Client: Which surface of CtsR, the bacterial transcriptional regulator, does this antibody Fv cover?

Target: MKMSDVIADMILDMFDDNTSTVQIQRNDLANRIGCVPSQINYVITSRFTPEAGYQIESRRGGGGYILITRATSPQNALMGFINSIGNSIDERSAKANLINCNYQKLINDKATKMMVCAVADSNFKGVPKEYANVIRARQLKQMLLAYID

Starting Fv: VH: QVQLVQSGAEVKKPGSSVKVSCKASGGTRNYPDIGWVRQAPGQGLEWVGSVFPFRNTANYARKFQGRVTITADKSSNIAYMELTSLRFEDTAVYYCARIRLPSTINDRRFFFSGLEVWGQGTTVTVSS VL: QSALTQPPSASGSPGQSVTISCTGTYNDDGYLDLVSWYQQHAGKVPKLMIFEVNKRPSGVPDRFSGSKSGNTASLTVSGLQAEDEADYYCSSPGDNPGSAVFGGGTKLTVL

Predicted structure:
């Protein structure tokens, strides 16, 4: 069991239907969980992204803390992700974002596996990398739009 | 969803020990922080103690200090509560439950905002 | 160790509102910000109904609400229904990190 998964699950459990904003003093959460503060930072910046439907705000003074807000409803978070995909994307970035969407329960396991296979570099043999990245971005948007339907 | 499944009922003699297990299952990817609560027949809920596996700490209610040990095996997702020197008044249903984090975490040490996912309970009967 | 005091019983007729109190000592006021409430039907496991004073977990009807004033927390059940007949417990963090205390419980009877 990876510590990053433990941290992410614990932060997710701080939210509920009636709790859209959580407040974290990084050192205190690290002490509470039994990890180091840099692991908290890594999880927050890698998993609680605007693309996944979160807004992160850091406050200084008076004790300092991080606010994590669900920026949209879970139903609308996937559209926010689609709108954040630019004109090109590489395989590594596409896969990481699909896995994160699945972790946040925005897309199911079966769809995630199919989309990860579809965006793989192996499907673009003989295509220059810059063209492959453009096609991959368009393809990813279309698959996610079809998933929303 | 996380589920907590506890070991089966036990009948014990006074002076003996009991060890109750609590397994987190049902798709969880983490090892939850666990609180232990008991309820004697016809009585209210009583705090026994807690374990925080990644902090590697446990806490015990004063009533049980010296008789209770609460542990966790992170590799198997199983928490244990062992109560020794059993007395007739230890007859109760023993519950495990997941400790919920507060929505605000700061230096005031708000470890505990509630017990959300409860095990089915383990009946321990102490009789001669 | 702090103590939480609840009335031993409460009652109401279907459709009425009932409020159950949970009073801490003065020295424990800070911990009432994290008070939680549990419902237990006879022979069943407890269920979390309210946490952090007034927040409802998913699946708990909005006729269950919580509040606090000073060192007293309250659970209010509005639109009382027969299935609300149960024991209700309040809880708050204890003096030691990671510990808790429970109130003595209130038996709610639906008349």
């Amino acid at each position: 069991m990876k510590m990053s998964d433990v941290i992410a699950d614990m932060i997710l459990d701080m939210f509920d239907d009636n709790t859209s904003t959580v407040q974290i003093q990084r050192n205190d959460l690290a002490n509470r969980i039994g990890c180091v503060p840099s692991q908290i930072n890594y999880v927050i910046t890698s998993r609680f992204t605007p693309e996944a439907g979160y807004q992160i705000e850091s406050r200084r003074g008076g004790g300092g803390y991080i606010l994590i807000t669900r920026a949209t409803s879970p139903q609308n978070a996937l559209m926010g992700f689609i709108n954040s995909i630019g004109n090109s994307i590489d395989e590594r970035s596409a896969k990481a974002n699909l896995i994160n969407c699945n972790y946040q329960k925005l897309i199911n396991d079966k769809a995630t596996k199919m989309m990860v296979c579809a965006v793989a570099d192996s499907n673009f043999k003989g295509v220059p990398k810059e063209y492959a990245n453009v096609i991959r971005a368009r393809q990813l948007k279309q698959m996610l739009l079809a998933y929303i339907d | 969803q996380v589920q907590l499944v506890q070991s089966g009922a036990e009948v014990k003699k006074p002076g003996s020990s009991v060890k109750v297990s609590c397994k987190a299952s049902g798709g969880t990817r983490n090892y939850p922080d666990i609180g232990w609560v008991r309820q004697a027949p016809g009585q209210g809920l009583e705090w026994v103690g807690s374990v925080f596996p990644f902090r590697n700490t446990a806490n015990y209610a004063r009533k049980f200090q010296g008789r209770v040990t609460i542990t966790a095996d992170k590799s198997s997702n199983i928490a244990y509560m062992e109560l020794t020197s059993l007395r007739f008044e230890d007859t109760a249903v023993y519950y495990c439950a997941r400790i919920r984090l507060p929505s605000t975490i700061n230096d005031r040490r708000f470890f505990f905002s509630g017990l959300e996912v409860w095990g089915q309970g383990t009946t321990v009967t102490v009789s001669s | 160790q702090s103590a939480l005091t609840q009335p031993p019983s409460a009652s109401g007729s279907p459709g009425q509102s009932v409020t159950i109190s949970c009073t801490g000592t003065y020295n424990d006021d800070g911990y009432l910000d994290l008070v939680s409430w549990y419902q237990q039907h006879a022979g069943k496991v407890p269920k979390l109904m309210i946490f952090e004073v007034n927040k409802r977990p998913s699946g708990v009807p909005d006729r269950f609400s919580g509040s606090k004033s000073g060192n007293t927390a309250s659970l209010t059940v509005s639109g009382l229904q027969a299935e609300d007949e149960a024991d209700y417990y309040c809880s708050s963090p204890g003096d030691n990190p990671g510990s808790a205390v429970f109130g003595g419980g209130t038996k709610l009877t639906v008349l």

Consultant: It covers two helices near the N-terminus and the loop and strand between them. All structures here are predicted, and each effect on binding is a computational judgment of the modelled interface, not a measurement. HC and LC mark the antibody's heavy and light chains, each numbered sequentially; unmarked residues are the target's.

Client: The first step puts lysine in place of HC Arg109, which has no lasting target contact. What happens?

Consultant: It is computed to be strongly unfavorable. The Fv has no reliable placement, a result the contacts don't explain.

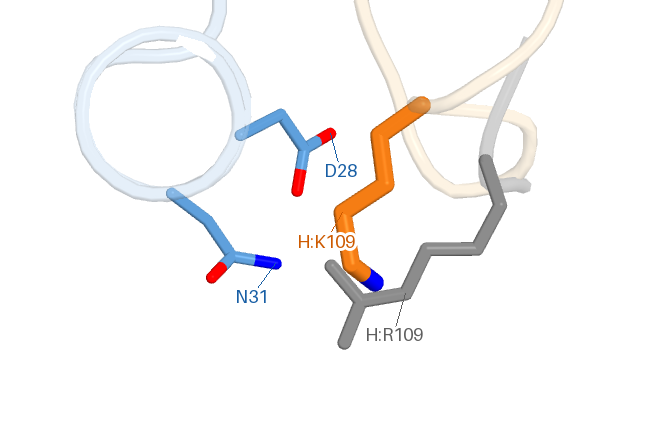
Lysine in place of HC Arg109 near Asp28 and Asn31, with old side chains gray, new ones orange and target residues blue. Here and below, any dashes link polar atoms that lie close in one sampled model; the discussion ignores those that don't recur across predictions.

Client: What about histidine in place of HC Pro102, which grazes Met14, with serine in place of HC Asn106, which rests against Gln25?

Consultant: The pair is computed to be very unfavorable, leaving the binding mode uncertain. Either replacement could disturb CDR-H3.

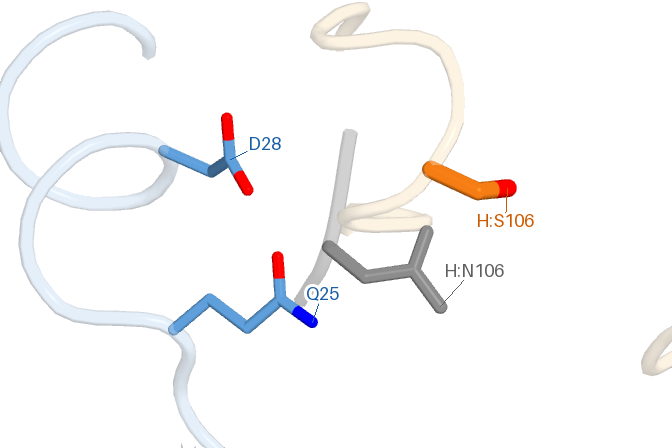
Serine in place of HC Asn106, overlaid on the earlier pose near Gln25 and Asp28.

Client: And asparagine in place of HC Ile105? The isoleucine touches Met14, Asp28 and Leu29, and forms backbone hydrogen bonds with Gln23 and Gln25.

Consultant: That is computed to be highly unfavorable, and no dependable complex emerges. A polar amide probably suits the greasy Met14 and Leu29 poorly.

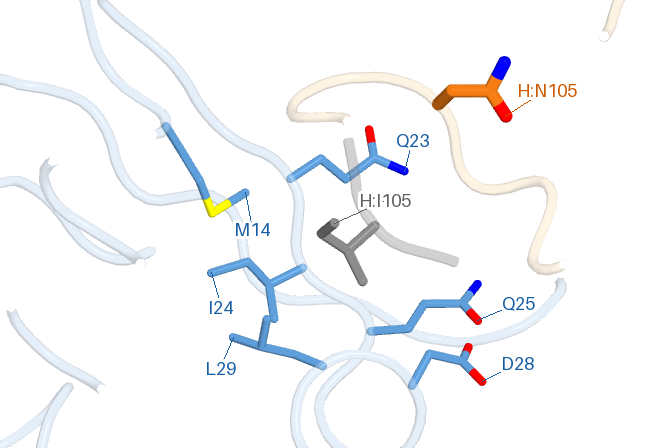
Asparagine in place of HC Ile105, overlaid on the earlier pose near Met14, Asp28 and Leu29.

Client: HC Leu101 lies against Met14 and Arg32. How does glycine fare in its place?

Consultant: The replacement is computed to be strongly unfavorable, with the docking unresolved. Glycine likely leaves a hydrophobic gap and loosens the loop.

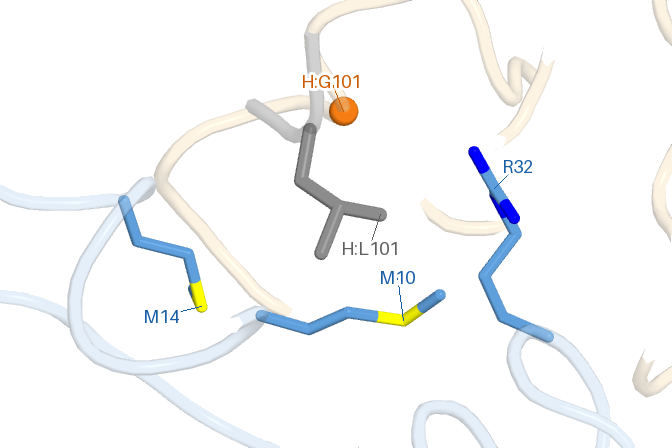
Glycine in place of HC Leu101, overlaid on the earlier pose near Met10, Met14 and Arg32.

Client: Take leucine in place of HC Arg55, with proline in place of LC Ser58. The arginine hydrogen-bonds to the backbone from Asn31 to Ile33, and the serine to Asp16 and Asp17.

Consultant: Together they are computed to be very unfavorable, and the placement becomes doubtful. Both remove hydrogen-bond donors, so either may be responsible.

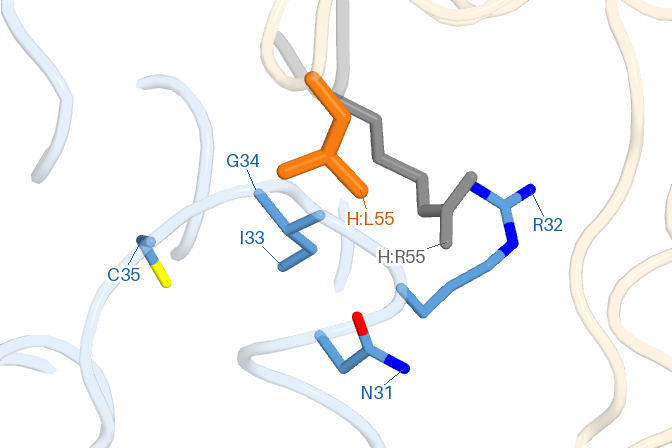
Leucine in place of HC Arg55, overlaid on the earlier pose near Asn31, Arg32 and Ile33.

Client: Suppose leucine goes in place of HC Phe54, which covers Met1, Met3 and Val6, and isoleucine in place of HC Leu101, beside Met14 and Arg32?

Consultant: This step is computed to be plainly unfavorable. HC Ile101 keeps those neighbors and adds Met10, while HC Leu54 touches only Ile33. Uncovering the N-terminal patch may be the cost, though neither replacement is isolated.

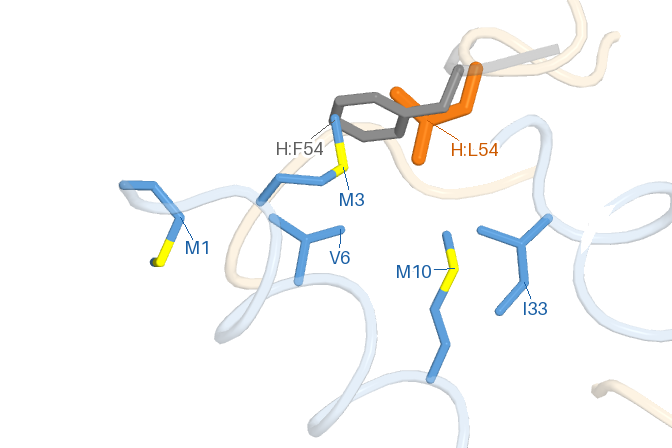
Leucine in place of HC Phe54, with Met1, Met3, Val6 and Ile33.

Client: What of arginine in place of HC Pro102, just brushing Met14, plus glycine in place of HC Thr104, which contacts Gln23?

Consultant: They are computed to be sharply unfavorable, yielding no trustworthy arrangement. Both could make CDR-H3 more flexible where it pairs with the target's strand.

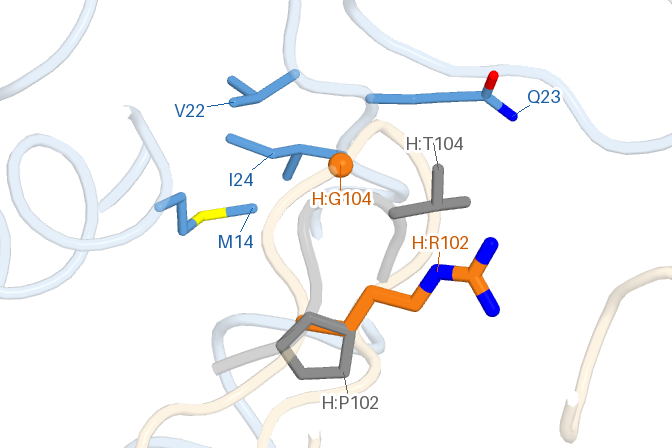
Arginine and glycine in place of HC Pro102 and HC Thr104, overlaid on the earlier pose near Met14 and Gln23.

Client: How about tryptophan in place of HC Arg55, which bonds to that helix's backbone, with isoleucine in place of HC Leu101, against Met14 and Arg32?

Consultant: The combination is computed to be strongly unfavorable, and the Fv's position is unclear. An earlier variant with HC Ile101 stays docked, which suggests, without proving, that losing the arginine matters more.

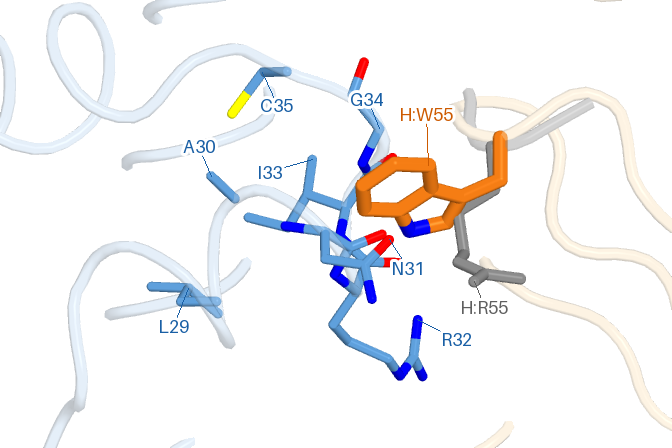
Tryptophan in place of HC Arg55, overlaid on the earlier pose near Asn31, Arg32 and Ile33.

Client: And aspartate alone in place of HC Pro102, with its faint Met14 contact?

Consultant: It is computed to be very unfavorable, without a credible docking. All three variants lacking this proline share that fate, so its ring probably shapes the loop.

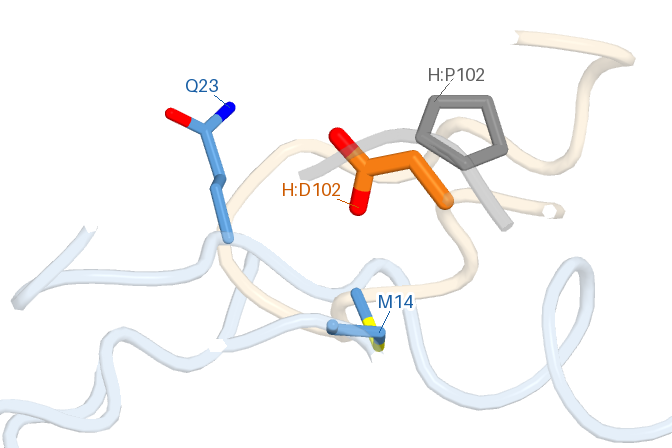
Aspartate in place of HC Pro102, overlaid on the earlier pose near Met14 and Gln23.

Client: HC Phe52 leans on Arg32. What does tryptophan do in its place?

Consultant: It is computed to be clearly favorable and enters the best design so far. The larger ring reaches Val6 and Ile33, likely covering that hydrophobic surface better. HC Arg55 shifts its hydrogen bonds toward Ile33 and Gly34, and HC Asn30 gains one to Asp9.

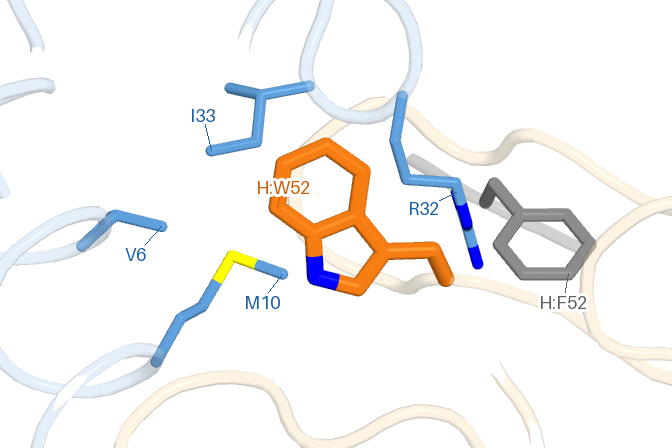
Tryptophan in place of HC Phe52, with Val6, Met10, Arg32 and Ile33.

Client: On that design, consider glutamine in place of HC Ser103 and glutamate in place of HC Asp107. Their backbones hydrogen-bond to Gln23 and Asp28, respectively.

Consultant: The two are computed to be highly unfavorable, and the complex is poorly defined. Either longer side chain might crowd the loop.

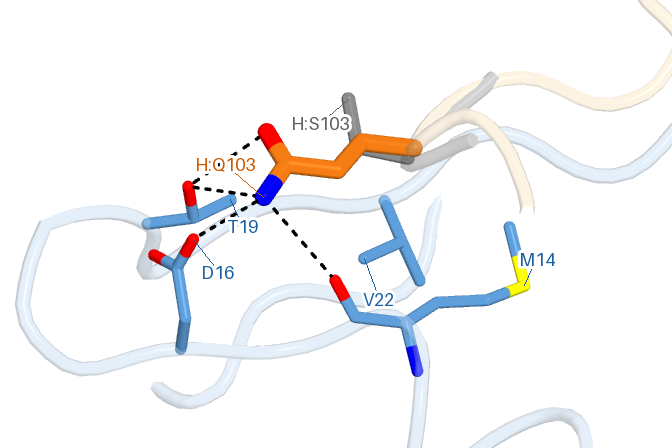
Glutamine in place of HC Ser103, with Met14, Asp16, Thr19 and Val22.

Client: And only valine in place of HC Ser103, the backbone partner of Gln23?

Consultant: That is computed to be strongly unfavorable. The valine keeps the backbone bond and touches Thr19, but LC Lys55 loses its hydrogen bond to Thr19 and LC Phe51 leaves Asp16. Space here may be too tight for more than serine.

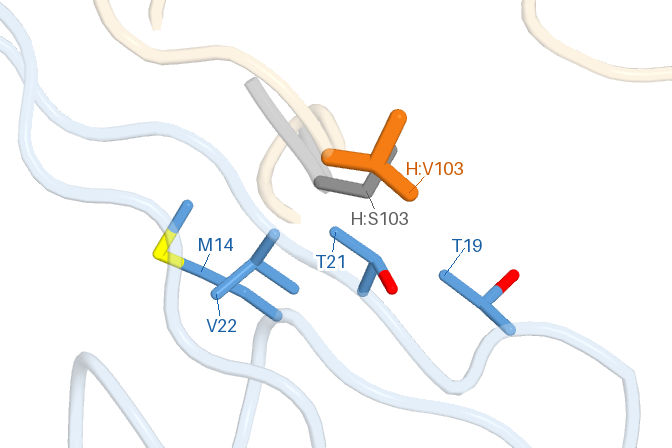
Valine in place of HC Ser103, with Met14, Thr19, Thr21 and Val22.

Client: Now take serine in place of HC Asn30, with lysine in place of HC Arg100. The asparagine touches Met1 and hydrogen-bonds to Asp9; the arginine bonds to Phe15's backbone and forms a salt bridge with Asp16.

Consultant: The pair is computed to be clearly favorable, and both join the best design so far. HC Ser30 simply touches Asp9, HC Lys100 keeps the Asp16 salt bridge, and HC Arg29 loses one with Asp13. These contacts don't explain the gain, and neither replacement can take sole credit.

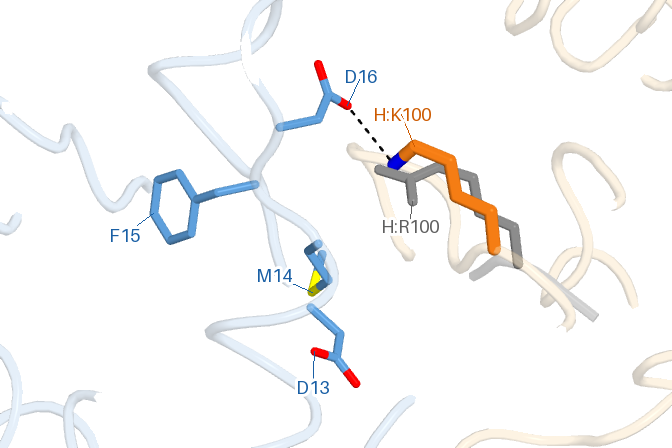
Lysine in place of HC Arg100, with Asp13, Phe15 and Asp16.

Client: What about proline in place of HC Asp107, whose backbone bonds to Asp28?

Consultant: It is computed to be very unfavorable. The proline meets Gln25, but the Asp28 bond disappears, plausibly because proline has no backbone NH to donate.

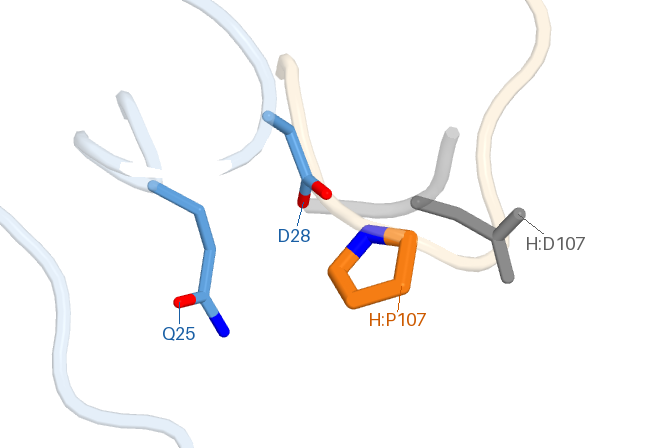
Proline in place of HC Asp107, with Gln25 and Asp28.

Client: And lysine in place of HC Phe110, which makes no persistent target contact?

Consultant: That is computed to be about neutral and isn't kept. The lysine also stays clear of the target, which probably explains the tolerance.

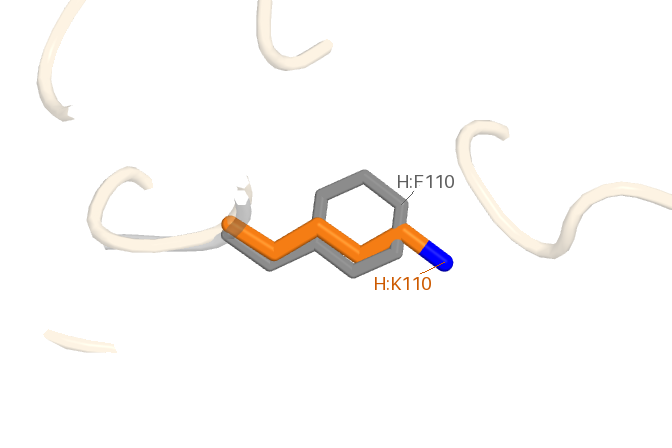
Lysine in place of HC Phe110, with no target residue close enough to draw.

Client: Which design is best overall?

Consultant: The one with HC Ser30, HC Trp52 and HC Lys100. It is computed to be far more favorable than the start, with moderate confidence in its interface.

Final Fv: VH: QVQLVQSGAEVKKPGSSVKVSCKASGGTRSYPDIGWVRQAPGQGLEWVGSVWPFRNTANYARKFQGRVTITADKSSNIAYMELTSLRFEDTAVYYCARIKLPSTINDRRFFFSGLEVWGQGTTVTVSS VL: QSALTQPPSASGSPGQSVTISCTGTYNDDGYLDLVSWYQQHAGKVPKLMIFEVNKRPSGVPDRFSGSKSGNTASLTVSGLQAEDEADYYCSSPGDNPGSAVFGGGTKLTVL

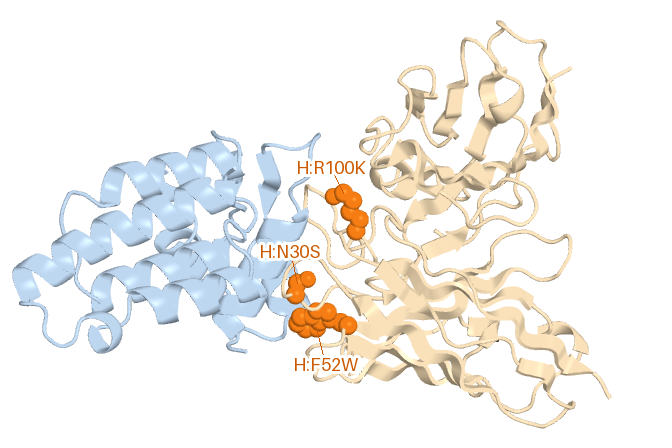
The whole final complex, with the target pale blue, the binder pale orange and changed side chains as orange spheres.

Client: So what does this target want from a binder?

Consultant: The predictions favor hydrophobic cover: tryptophan at HC 52 over Val6, Met10 and Ile33, probably phenylalanine at HC 54, and leucine at HC 101 and isoleucine at HC 105 around Met14. Salt bridges accompany it, from HC Asp33 to Arg32, HC Arg98 to Asp13 and HC Lys100 to Asp16, while HC Arg55 bonds to Ile33's backbone.

They also favor preserving CDR-H3's backbone bonds to Gln23, Gln25 and Asp28, with proline at HC 102 and a small serine at HC 103. Avoid glycine at HC 101, asparagine at HC 105 and proline at HC 107, and keep HC Arg109 despite its lack of steady contact.